Antibody Fv variants against a DUF1858 domain-containing protein

The target is a DUF1858 domain-containing protein from the Asgard group. Its site is largely helical, with nonpolar side chains among charged ones.

Target sequence: MSSFKERNVECILAILKKQNPATTKEIMAMRDLFPDICAGCTSGGDVILAGKELVEQGVVEREWSSTGFIWKLISSLNENA

Starting Fv: VH: QVQLQESGPGLVKPSETLSLTCTVSGFSITFANIHWVRQAPGKGLEWLGVIALKDITLYNTPFTSRLTISVDTSKNQFSLKLSSVTAADTAVYYCARMEGRALEHWGQGTLVTVSS VL: EIVLTQSPDFQSVTPKEKVTITCRASQSISSFLHWYQQKPDQSPKLLIKHASTLESGIPSRFSGSGSGTDFTLTINSLEAEDAATYYCQQYKKYPLTFGQGTKLEIK

Predicted complex (target, then binder):
């Protein structure tokens, strides 16, 4: 079984495929629809840490707003670049 | 204080649409996960579907073509519509709020009878 | 779809005795299982979360155990008010599913 860090990344990606873009609160609200892969995602802090990893990997971008971070899938599919 | 209360017509004719509301209070409806569960008389519990973020829905497989779950945030109401009903749809219908991955809070239920 | 099979379907029990109800899943659900109690003409009430965590306000005579495919609800000293139908419910995978129920009556 993958580490919680890896599963939290999968959790955020699964949620963003359903709701893109999404705020941290919106991601938190969606966790219970993905109970297995989101089992380790228990707080907004967990979302921020996993989201930061996705930003560093170039898979997600984030924006700051009055309601906190907004997370967005990057539309590029150029993993070979 | 979390409260949920179902309401509906009680009696629906075969082939028509069953329409229920769940009036809620005591929590943020924007971020809530509201589930619908039914129970035919003398039978067990059957999960119907869930709504999250006002428009993200999952429905149980047998109901995907007949079931619509929605929300009206201005009225603090969630709605269930089930089309083309038959006697098999006679049941007590519950709405329930998921918290911590469990159905923590349930309405009292409303009986809907499908009969000509 | 994950099928949950409870045993027994019905049990007539004497107060103060230990009661055991089992729930078997058609595939591993880890510990992603809840137990609910439903008394006649009432809504279901959450008893046990995550296989073994007692819900606040539930008497300590109730306990849950198990993981994987085999789960058990135990009532260590049955009280008359425990006469009800008990349901297990998995939450590992949508659609959520319930066991068929176990009805306990006082004899």
């Amino acid at each position: 079984m993958s580490s919680f860090k890896e599963r939290n990344v999968e959790c955020i990606l699964a949620i963003l495929k359903k709701q893109n873009p999404a705020t941290t609160k919106e991601i938190m609200a969606m966790r219970d629809l993905f109970p297995d892969i989101c089992a380790g995602c228990t707080s907004g802090g967990d979302v921020i840490l996993a989201g930061k990893e996705l930003v560093e990997q170039g898979v997600v971008e984030r924006e700051w707003s009055s309601t906190g971070f907004i997370w967005k899938l990057i539309s590029s599919l150029n993993e070979n670049a | 204080q979390v409260q949920l209360q179902e309401s509906g017509p009680g009696l629906v004719k075969p082939s028509e649409t069953l329409s229920l509301t769940c009036t809620v209070s005591g929590f943020s409806i924007t971020f809530a996960n509201i589930h619908w569960v039914r129970q035919a008389p003398g039978k067990g519990l059957e999960w119907l579907g869930v709504i999250a973020l006002k428009d993200i829905t999952l429905y149980n497989t047998p109901f995907t073509s007949r079931l619509t779950i929605s929300v009206d945030t201005s009225k603090n109401q969630f709605s269930l519509k089930l089309s083309s009903v038959t006697a098999a749809d006679t049941a007590v219908y519950y709405c329930a709020r998921m918290e911590g991955r469990a159905l923590e809070h349930w309405g009292q239920g409303t009986l809907v009878t499908v009969s000509s | 779809e994950i099928v949950l099979t409870q045993s027994p379907d019905f049990q007539s029990v004497t107060p103060k005795e230990k009661v055991t109800i089992t729930c078997r899943a058609s595939q591993s659900i880890s510990s992603f299982l809840h137990w609910y109690q439903q008394k006649p003409d009432q809504s279901p009430k959450l008893l046990i979360k995550h296989a073994s965590t007692l819900e606040s306000g539930i008497p300590s005579r109730f306990s849950g155990s198990g993981s994987g495919t085999d789960f058990t609800l135990t009532i260590n000293s049955l009280e008359a008010e425990d006469a009800a139908t008990y349901y297990c419910q998995q939450y590992k995978k949508y659609p959520l599913t319930f066991g068929q129920g176990t009805k306990l009556e006082i004899k």

Numbering runs sequentially along each chain, not by an antibody scheme. Initially, heavy-chain CDR-H1 and CDR-H2 cover the surface around target Ala29, Met30 and Leu33, CDR-H3 meets target Asp32, and light-chain loops cover target Pro35 and Asp36. Each round mutates the parent sequence, the best design so far, and is compared with it. All structures and binding effects are computed estimates, untested by experiment.

Round 1. Heavy-chain Arg101→Ile is paired with light-chain Lys92→Leu. The arginine forms a salt bridge with target Asp32, hydrogen-bonds to the Cys38 backbone, touches Ala39 and lies near the like-charged Arg31; the lysine pairs with target Asp36. According to the prediction, these mutations make the binder far worse at holding the target. No reliable pose emerges. Losing both salt bridges is a plausible cause, but their contributions cannot be separated.

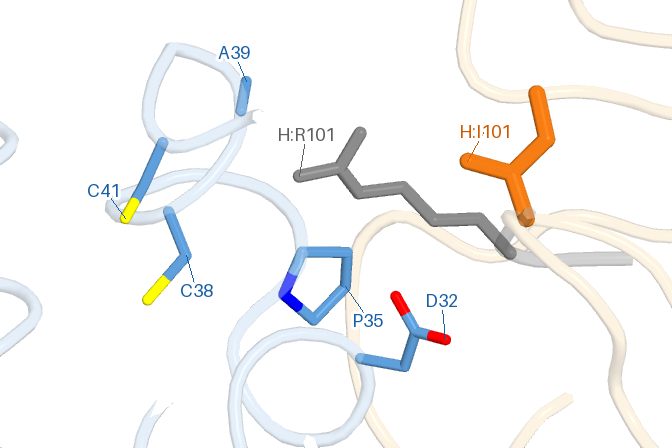
Heavy-chain Arg101→Ile is overlaid on the parent pose, with the old side chain gray, the new one orange, and target Asp32, Pro35, Cys38 and Ala39 blue. Throughout, dashed lines are the polar contacts of just the one model drawn; the text goes by what most predictions agree on, which may be fewer bonds.

Round 2. Heavy-chain Leu58→Tyr changes a CDR-H2 residue resting against target Leu33. As a result, predicted affinity decreases sharply. The model cannot place this variant with confidence; a larger ring with a polar tip may fit poorly where two leucines met.

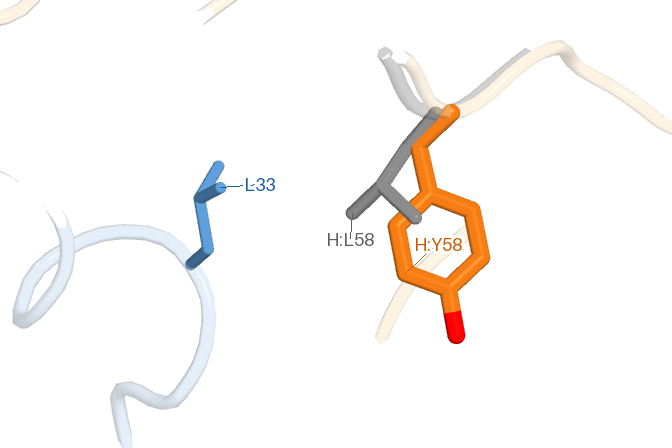
Heavy-chain Leu58→Tyr is shown beside target Leu33.

Round 3. Light-chain Phe32→Arg replaces a CDR-L1 ring lying against target Pro35 and Asp36. Relative to the parent sequence, computed binding is far worse, and the pose is uncertain. Although arginine could pair with the aspartate, the ring's packing against proline probably matters more.

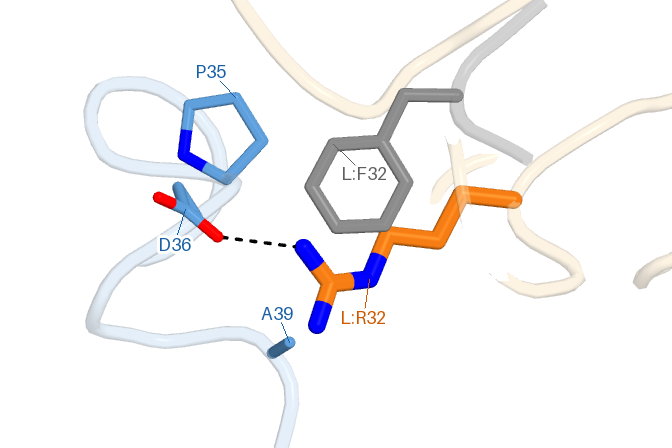
Light-chain Phe32→Arg is shown with target Pro35, Asp36 and Ala39.

Round 4. Heavy-chain Ile56→His alters a CDR-H2 residue that touches only target Met30. Following this mutation, the Fv is expected to bind more strongly. Histidine keeps that contact, reaches target Lys18 and hydrogen-bonds to Gln19. Its ring can both pack and form hydrogen bonds, which likely suits this partly polar patch. His56 enters the parent sequence.

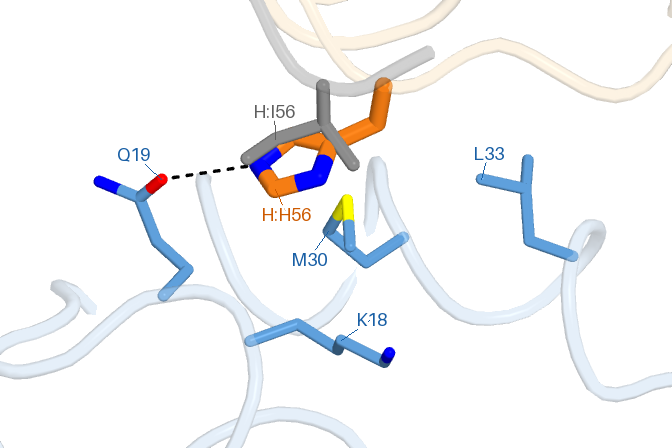
Heavy-chain Ile56→His is shown with target Lys18, Gln19, Met30 and Leu33.

Round 5. Heavy-chain His56→Glu and light-chain Lys92→Arg replace, respectively, the partner of target Lys18, Gln19 and Met30 and the salt-bridge partner of target Asp36. Modeling suggests that the pair greatly loosens binding, and it yields no dependable pose. Glutamate lacks the ring and arginine is bulkier than lysine, so either could be responsible.

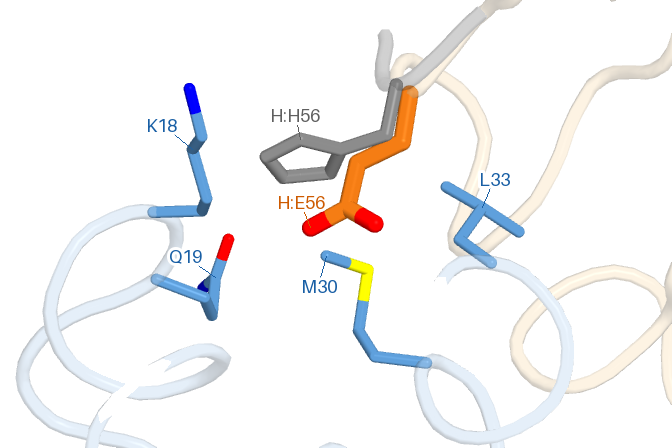
Heavy-chain His56→Glu is overlaid on the parent pose near target Lys18, Gln19 and Met30.

Round 6. Heavy-chain Gly100→Asp adds a side chain at a CDR-H3 position with no persistent target contact. The mutant is classified as affinity-enhancing in the prediction. The aspartate only grazes target Asp32, while heavy-chain Arg101 gains contact with target Pro35 and loses its hydrogen bond to the Cys38 backbone. These contacts do not clearly explain the gain, which may reflect loop shape. Asp100 is carried forward.

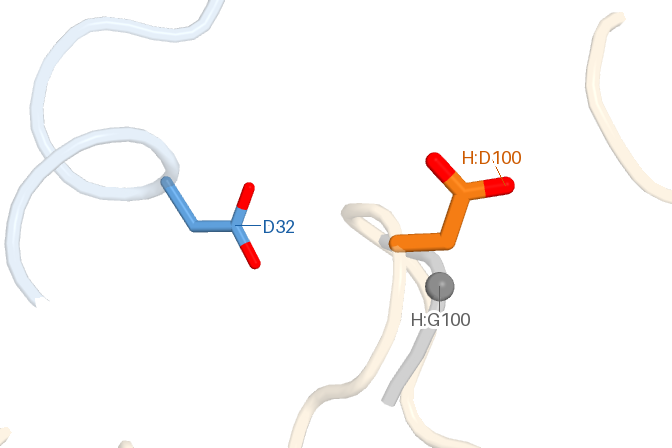
Heavy-chain Gly100→Asp is shown near target Asp32.

Round 7. Heavy-chain Ala52→Met lengthens a CDR-H2 side chain that sits against target Leu33. The prediction is that the binder holds the target far less well. No trustworthy pose results, but the space occupied by alanine may be too small for methionine.

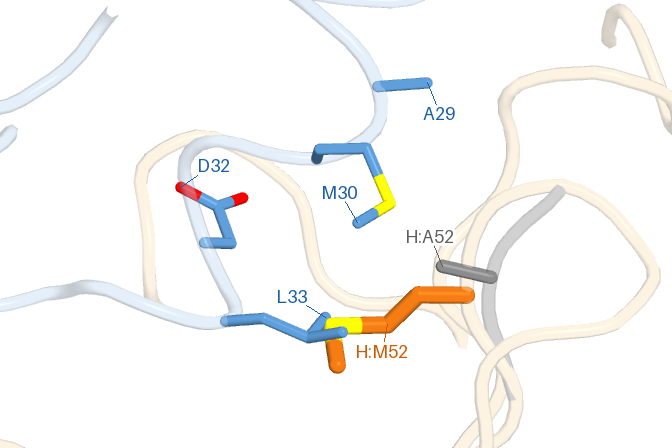
Heavy-chain Ala52→Met is overlaid on the parent pose near target Ala29, Met30, Asp32 and Leu33.

Round 8. Heavy-chain Phe31→Met replaces the CDR-H1 ring covering target Lys25, Glu26 and Ala29. With this change, predicted affinity decreases. Methionine touches the same residues, although heavy-chain Arg101 loses contact with target Pro35. A flat, rigid ring may cover this helical surface better than a flexible chain.

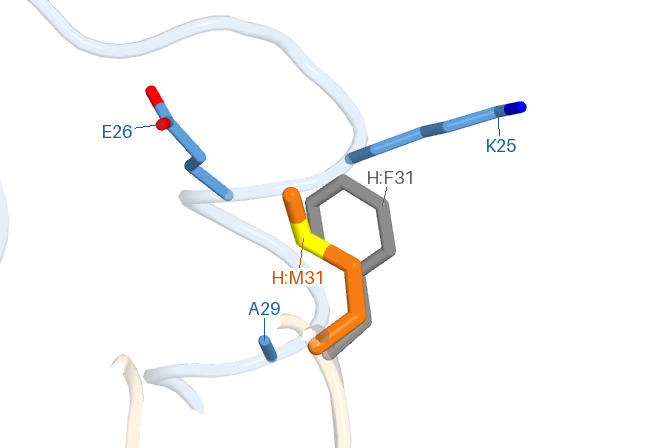
Heavy-chain Phe31→Met is shown with target Lys25, Glu26 and Ala29.

Round 9. Heavy-chain His56→Ile restores the starting residue where histidine contacts target Lys18, Gln19 and Met30. Against the parent sequence, computed binding is worse. Only the Met30 contact remains, mirroring round 4 and supporting the inference that histidine's wider reach and hydrogen bond matter.

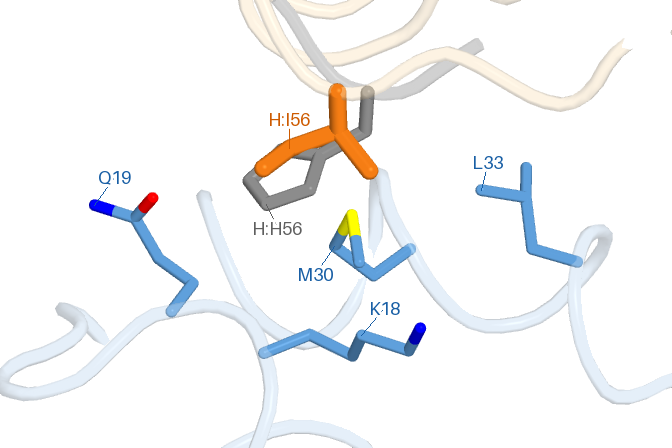
Heavy-chain His56→Ile is shown with target Lys18, Gln19 and Met30.

Round 10. Heavy-chain Arg101→Lys accompanies light-chain Tyr91→Gly. The arginine now lies against target Asp32, Pro35 and Ala39, while the CDR-L3 tyrosine just brushes Pro35. After these mutations, the Fv is expected to bind much more weakly, and its placement is unresolved. Keeping the positive charge appears insufficient: lysine may pack less well, or glycine may remove support between the loops.

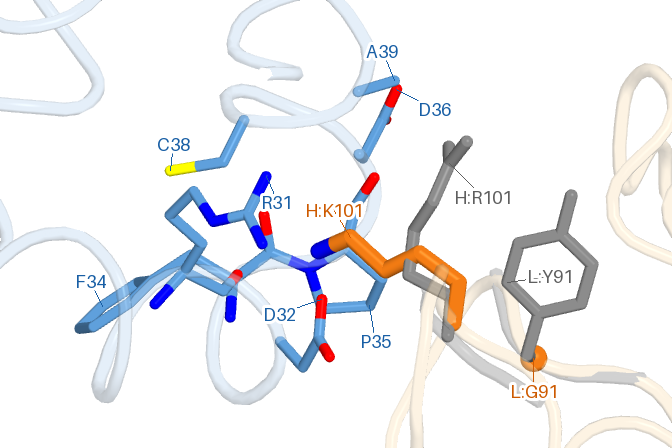
Heavy-chain Arg101→Lys and light-chain Tyr91→Gly are overlaid on the parent pose near target Asp32, Pro35 and Ala39.

Round 11. Heavy-chain Arg101→Phe and Glu104→Asp both alter CDR-H3. The arginine contacts target Asp32, Pro35 and Ala39; the glutamate has no lasting target contact. The modeled complex suggests that the pair tightens binding. Phenylalanine keeps those contacts and adds target Arg31, while heavy-chain Asn33 gains packing and a hydrogen bond with target Asp32. Heavy-chain Asp104 makes no steady contact. A neutral ring may supply packing without repelling target Arg31, although neither mutation is tested alone. Both join the parent sequence.

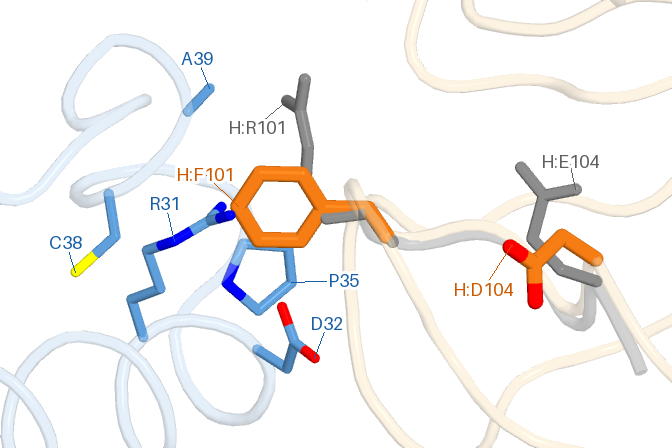
Heavy-chain Arg101→Phe and Glu104→Asp are shown with target Arg31, Asp32, Pro35 and Ala39.

Round 12. Light-chain Tyr91→Phe and Tyr94→Leu alter CDR-L3. The first tyrosine grazes target Pro35; the second contacts target Leu33 and Pro35 and hydrogen-bonds to the Asp32 backbone. The prediction classes this mutant as affinity-reducing. Both positions retain their nonpolar contacts, but the hydrogen bond disappears. Light-chain Lys92 trades its salt bridge with target Asp36 for a backbone hydrogen bond, light-chain Phe32 leaves that aspartate, and heavy-chain Val50 leaves target Leu33. The light-chain Tyr94 hydroxyl may anchor this region, though the mutations are not separated.

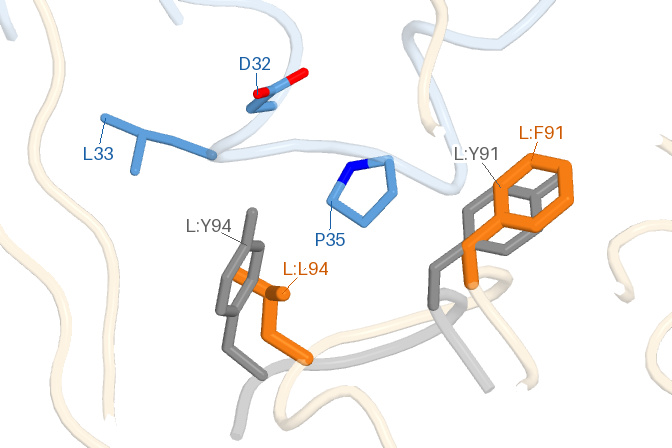
Light-chain Tyr94→Leu and Tyr91→Phe are shown with target Asp32, Leu33 and Pro35.

Round 13. Heavy-chain Asn33→Lys changes the CDR-H1 residue that hydrogen-bonds to target Asp32 and the Ala29 backbone. By prediction, this makes the binder far worse at holding the target. Yet lysine keeps the backbone bond and forms a salt bridge with Asp32, heavy-chain Asp100 pairs with target Arg31, and heavy-chain Lys54 reaches target Gln19. Meanwhile, heavy-chain Ala52 and Leu53 lose target Leu33 and Ala29, respectively. The longer side chain may disturb close packing at a cost the new charge pairs cannot repay.

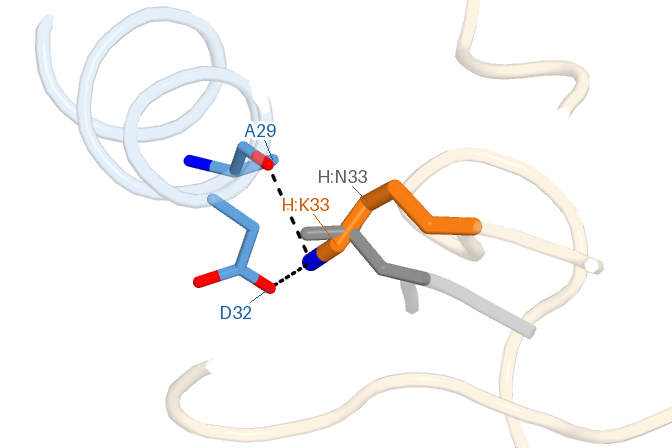
Heavy-chain Asn33→Lys is shown with target Ala29 and Asp32.

Round 14. Heavy-chain Asp100→Gly removes a side chain that has no consistent target contact in this parent sequence. Predicted affinity holds at about the same level, and glycine only skims target Asp32. The benefit in round 6 may have depended on the earlier CDR-H3 sequence. The parent sequence keeps Asp100.

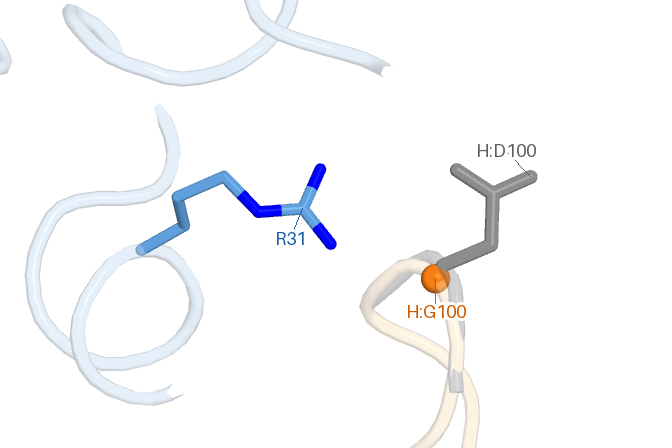
Heavy-chain Asp100→Gly is shown near target Arg31.

Round 15. Heavy-chain Leu53→Tyr is combined with heavy-chain Phe101→Tyr. The CDR-H2 leucine nestles among target Gln19, Glu26, Ala29 and Met30, and the phenylalanine among target Arg31, Asp32, Pro35 and Ala39. Compared with the parent sequence, computed binding is far worse, with no reliable pose. Crowding at the first position or a buried hydroxyl at the second could account for this.

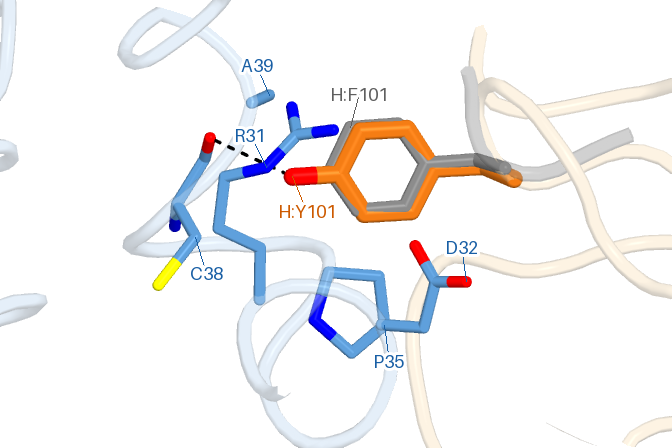
Heavy-chain Phe101→Tyr is shown with target Arg31, Asp32, Pro35 and Ala39.

Round 16. Heavy-chain His56→Leu comes with light-chain Tyr91→Phe. The histidine engages target Lys18, Gln19 and Met30, and the tyrosine lightly touches target Pro35. Following these mutations, the Fv is predicted to bind more weakly. Leucine contacts target Met30 and Leu33, and phenylalanine settles against Pro35. Elsewhere, heavy-chain Lys54 and Phe101 gain contacts, while heavy-chain Asn33 and Leu53 lose some packing. Losing histidine's Lys18 and Gln19 contacts is a likely cause, given round 9, but the light-chain mutation may contribute.

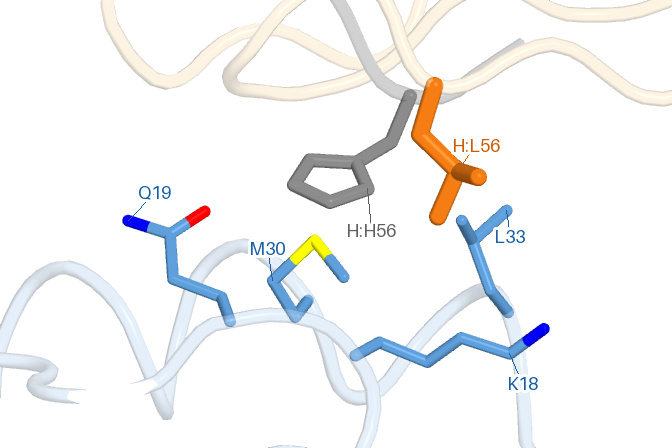
Heavy-chain His56→Leu is shown with target Lys18, Gln19, Met30 and Leu33.

Round 17. Heavy-chain His56→Val puts a small branched residue in place of the ring contacting target Lys18, Gln19 and Met30. The modeled complex suggests looser binding than in the parent sequence. Valine reaches only Met30. Heavy-chain Asp100 gains a salt bridge with target Arg31, but heavy-chain Asn33 and Leu53 lose packing against target Asp32 and Ala29, respectively. Nonpolar contact alone again seems a poor substitute for histidine.

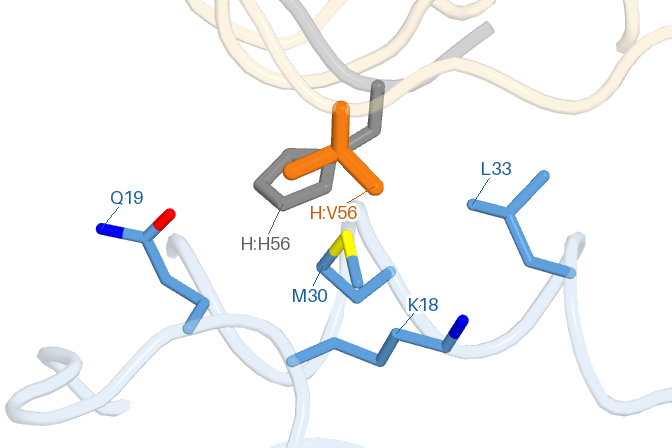
Heavy-chain His56→Val is shown with target Lys18, Gln19 and Met30.

Round 18. Heavy-chain His56→Pro replaces the same partner of target Lys18, Gln19 and Met30. The computed classification is strongly affinity-reducing. Proline touches only Met30, as valine and isoleucine do, so contacts do not explain the larger penalty. Its constrained backbone may distort CDR-H2.

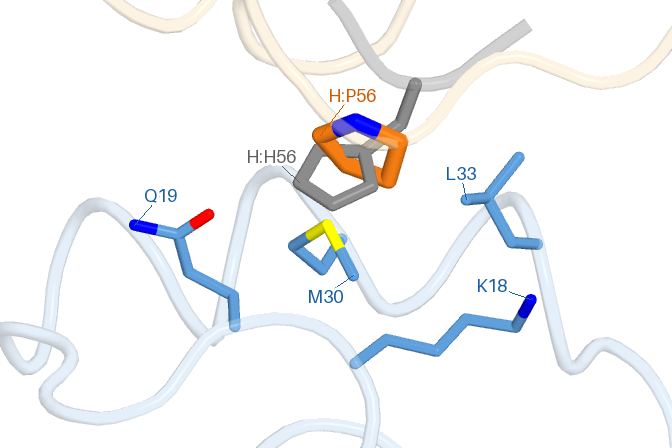
Heavy-chain His56→Pro is shown with target Lys18, Gln19 and Met30.

The best design overall is that of round 11, carrying heavy-chain Ile56→His, Gly100→Asp, Arg101→Phe and Glu104→Asp. It is predicted to bind far better than the starting Fv, and its interface is modeled with confidence.

Final Fv: VH: QVQLQESGPGLVKPSETLSLTCTVSGFSITFANIHWVRQAPGKGLEWLGVIALKDHTLYNTPFTSRLTISVDTSKNQFSLKLSSVTAADTAVYYCARMEDFALDHWGQGTLVTVSS VL: EIVLTQSPDFQSVTPKEKVTITCRASQSISSFLHWYQQKPDQSPKLLIKHASTLESGIPSRFSGSGSGTDFTLTINSLEAEDAATYYCQQYKKYPLTFGQGTKLEIK

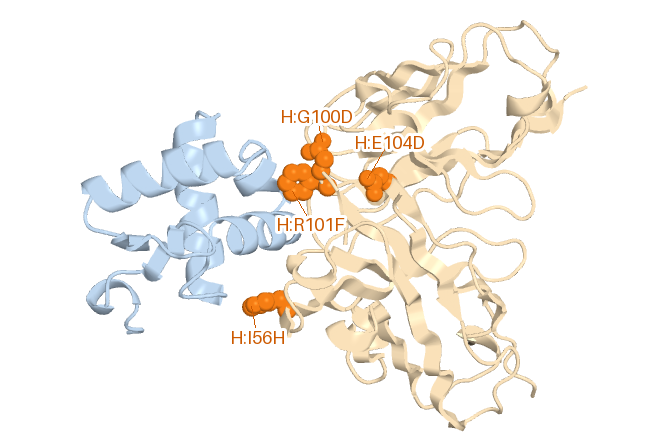
The final complex shows the target in pale blue and the binder in pale orange, with side chains that differ from the start as orange spheres.

The predictions favor close packing on this target's helices, secured by well-placed hydrogen bonds. On the heavy chain, they favor histidine at 56 for target Lys18, Gln19 and Met30, and a compact polar asparagine at 33 for target Ala29 and Asp32. Heavy-chain Phe31 supplies an aromatic face, while Ala52 and Leu58 provide small and medium nonpolar side chains against target Leu33. Heavy-chain Leu53 and Phe101 also pack broadly, although their evidence comes only from paired mutations. Heavy-chain Asp100 appears dispensable in the final loop, and the contribution of Asp104 is unresolved.

On the light chain, the predictions favor an aromatic residue at 32. With the same caution about paired mutations, they favor Lys92 for its salt bridge to target Asp36 and Tyr94 for its hydrogen bond to the target Asp32 backbone. They argue against larger side chains at heavy-chain 33, 52 and 58, aliphatic residues or proline at heavy-chain 56, and giving up snug packing for a positive charge merely because a target aspartate lies nearby.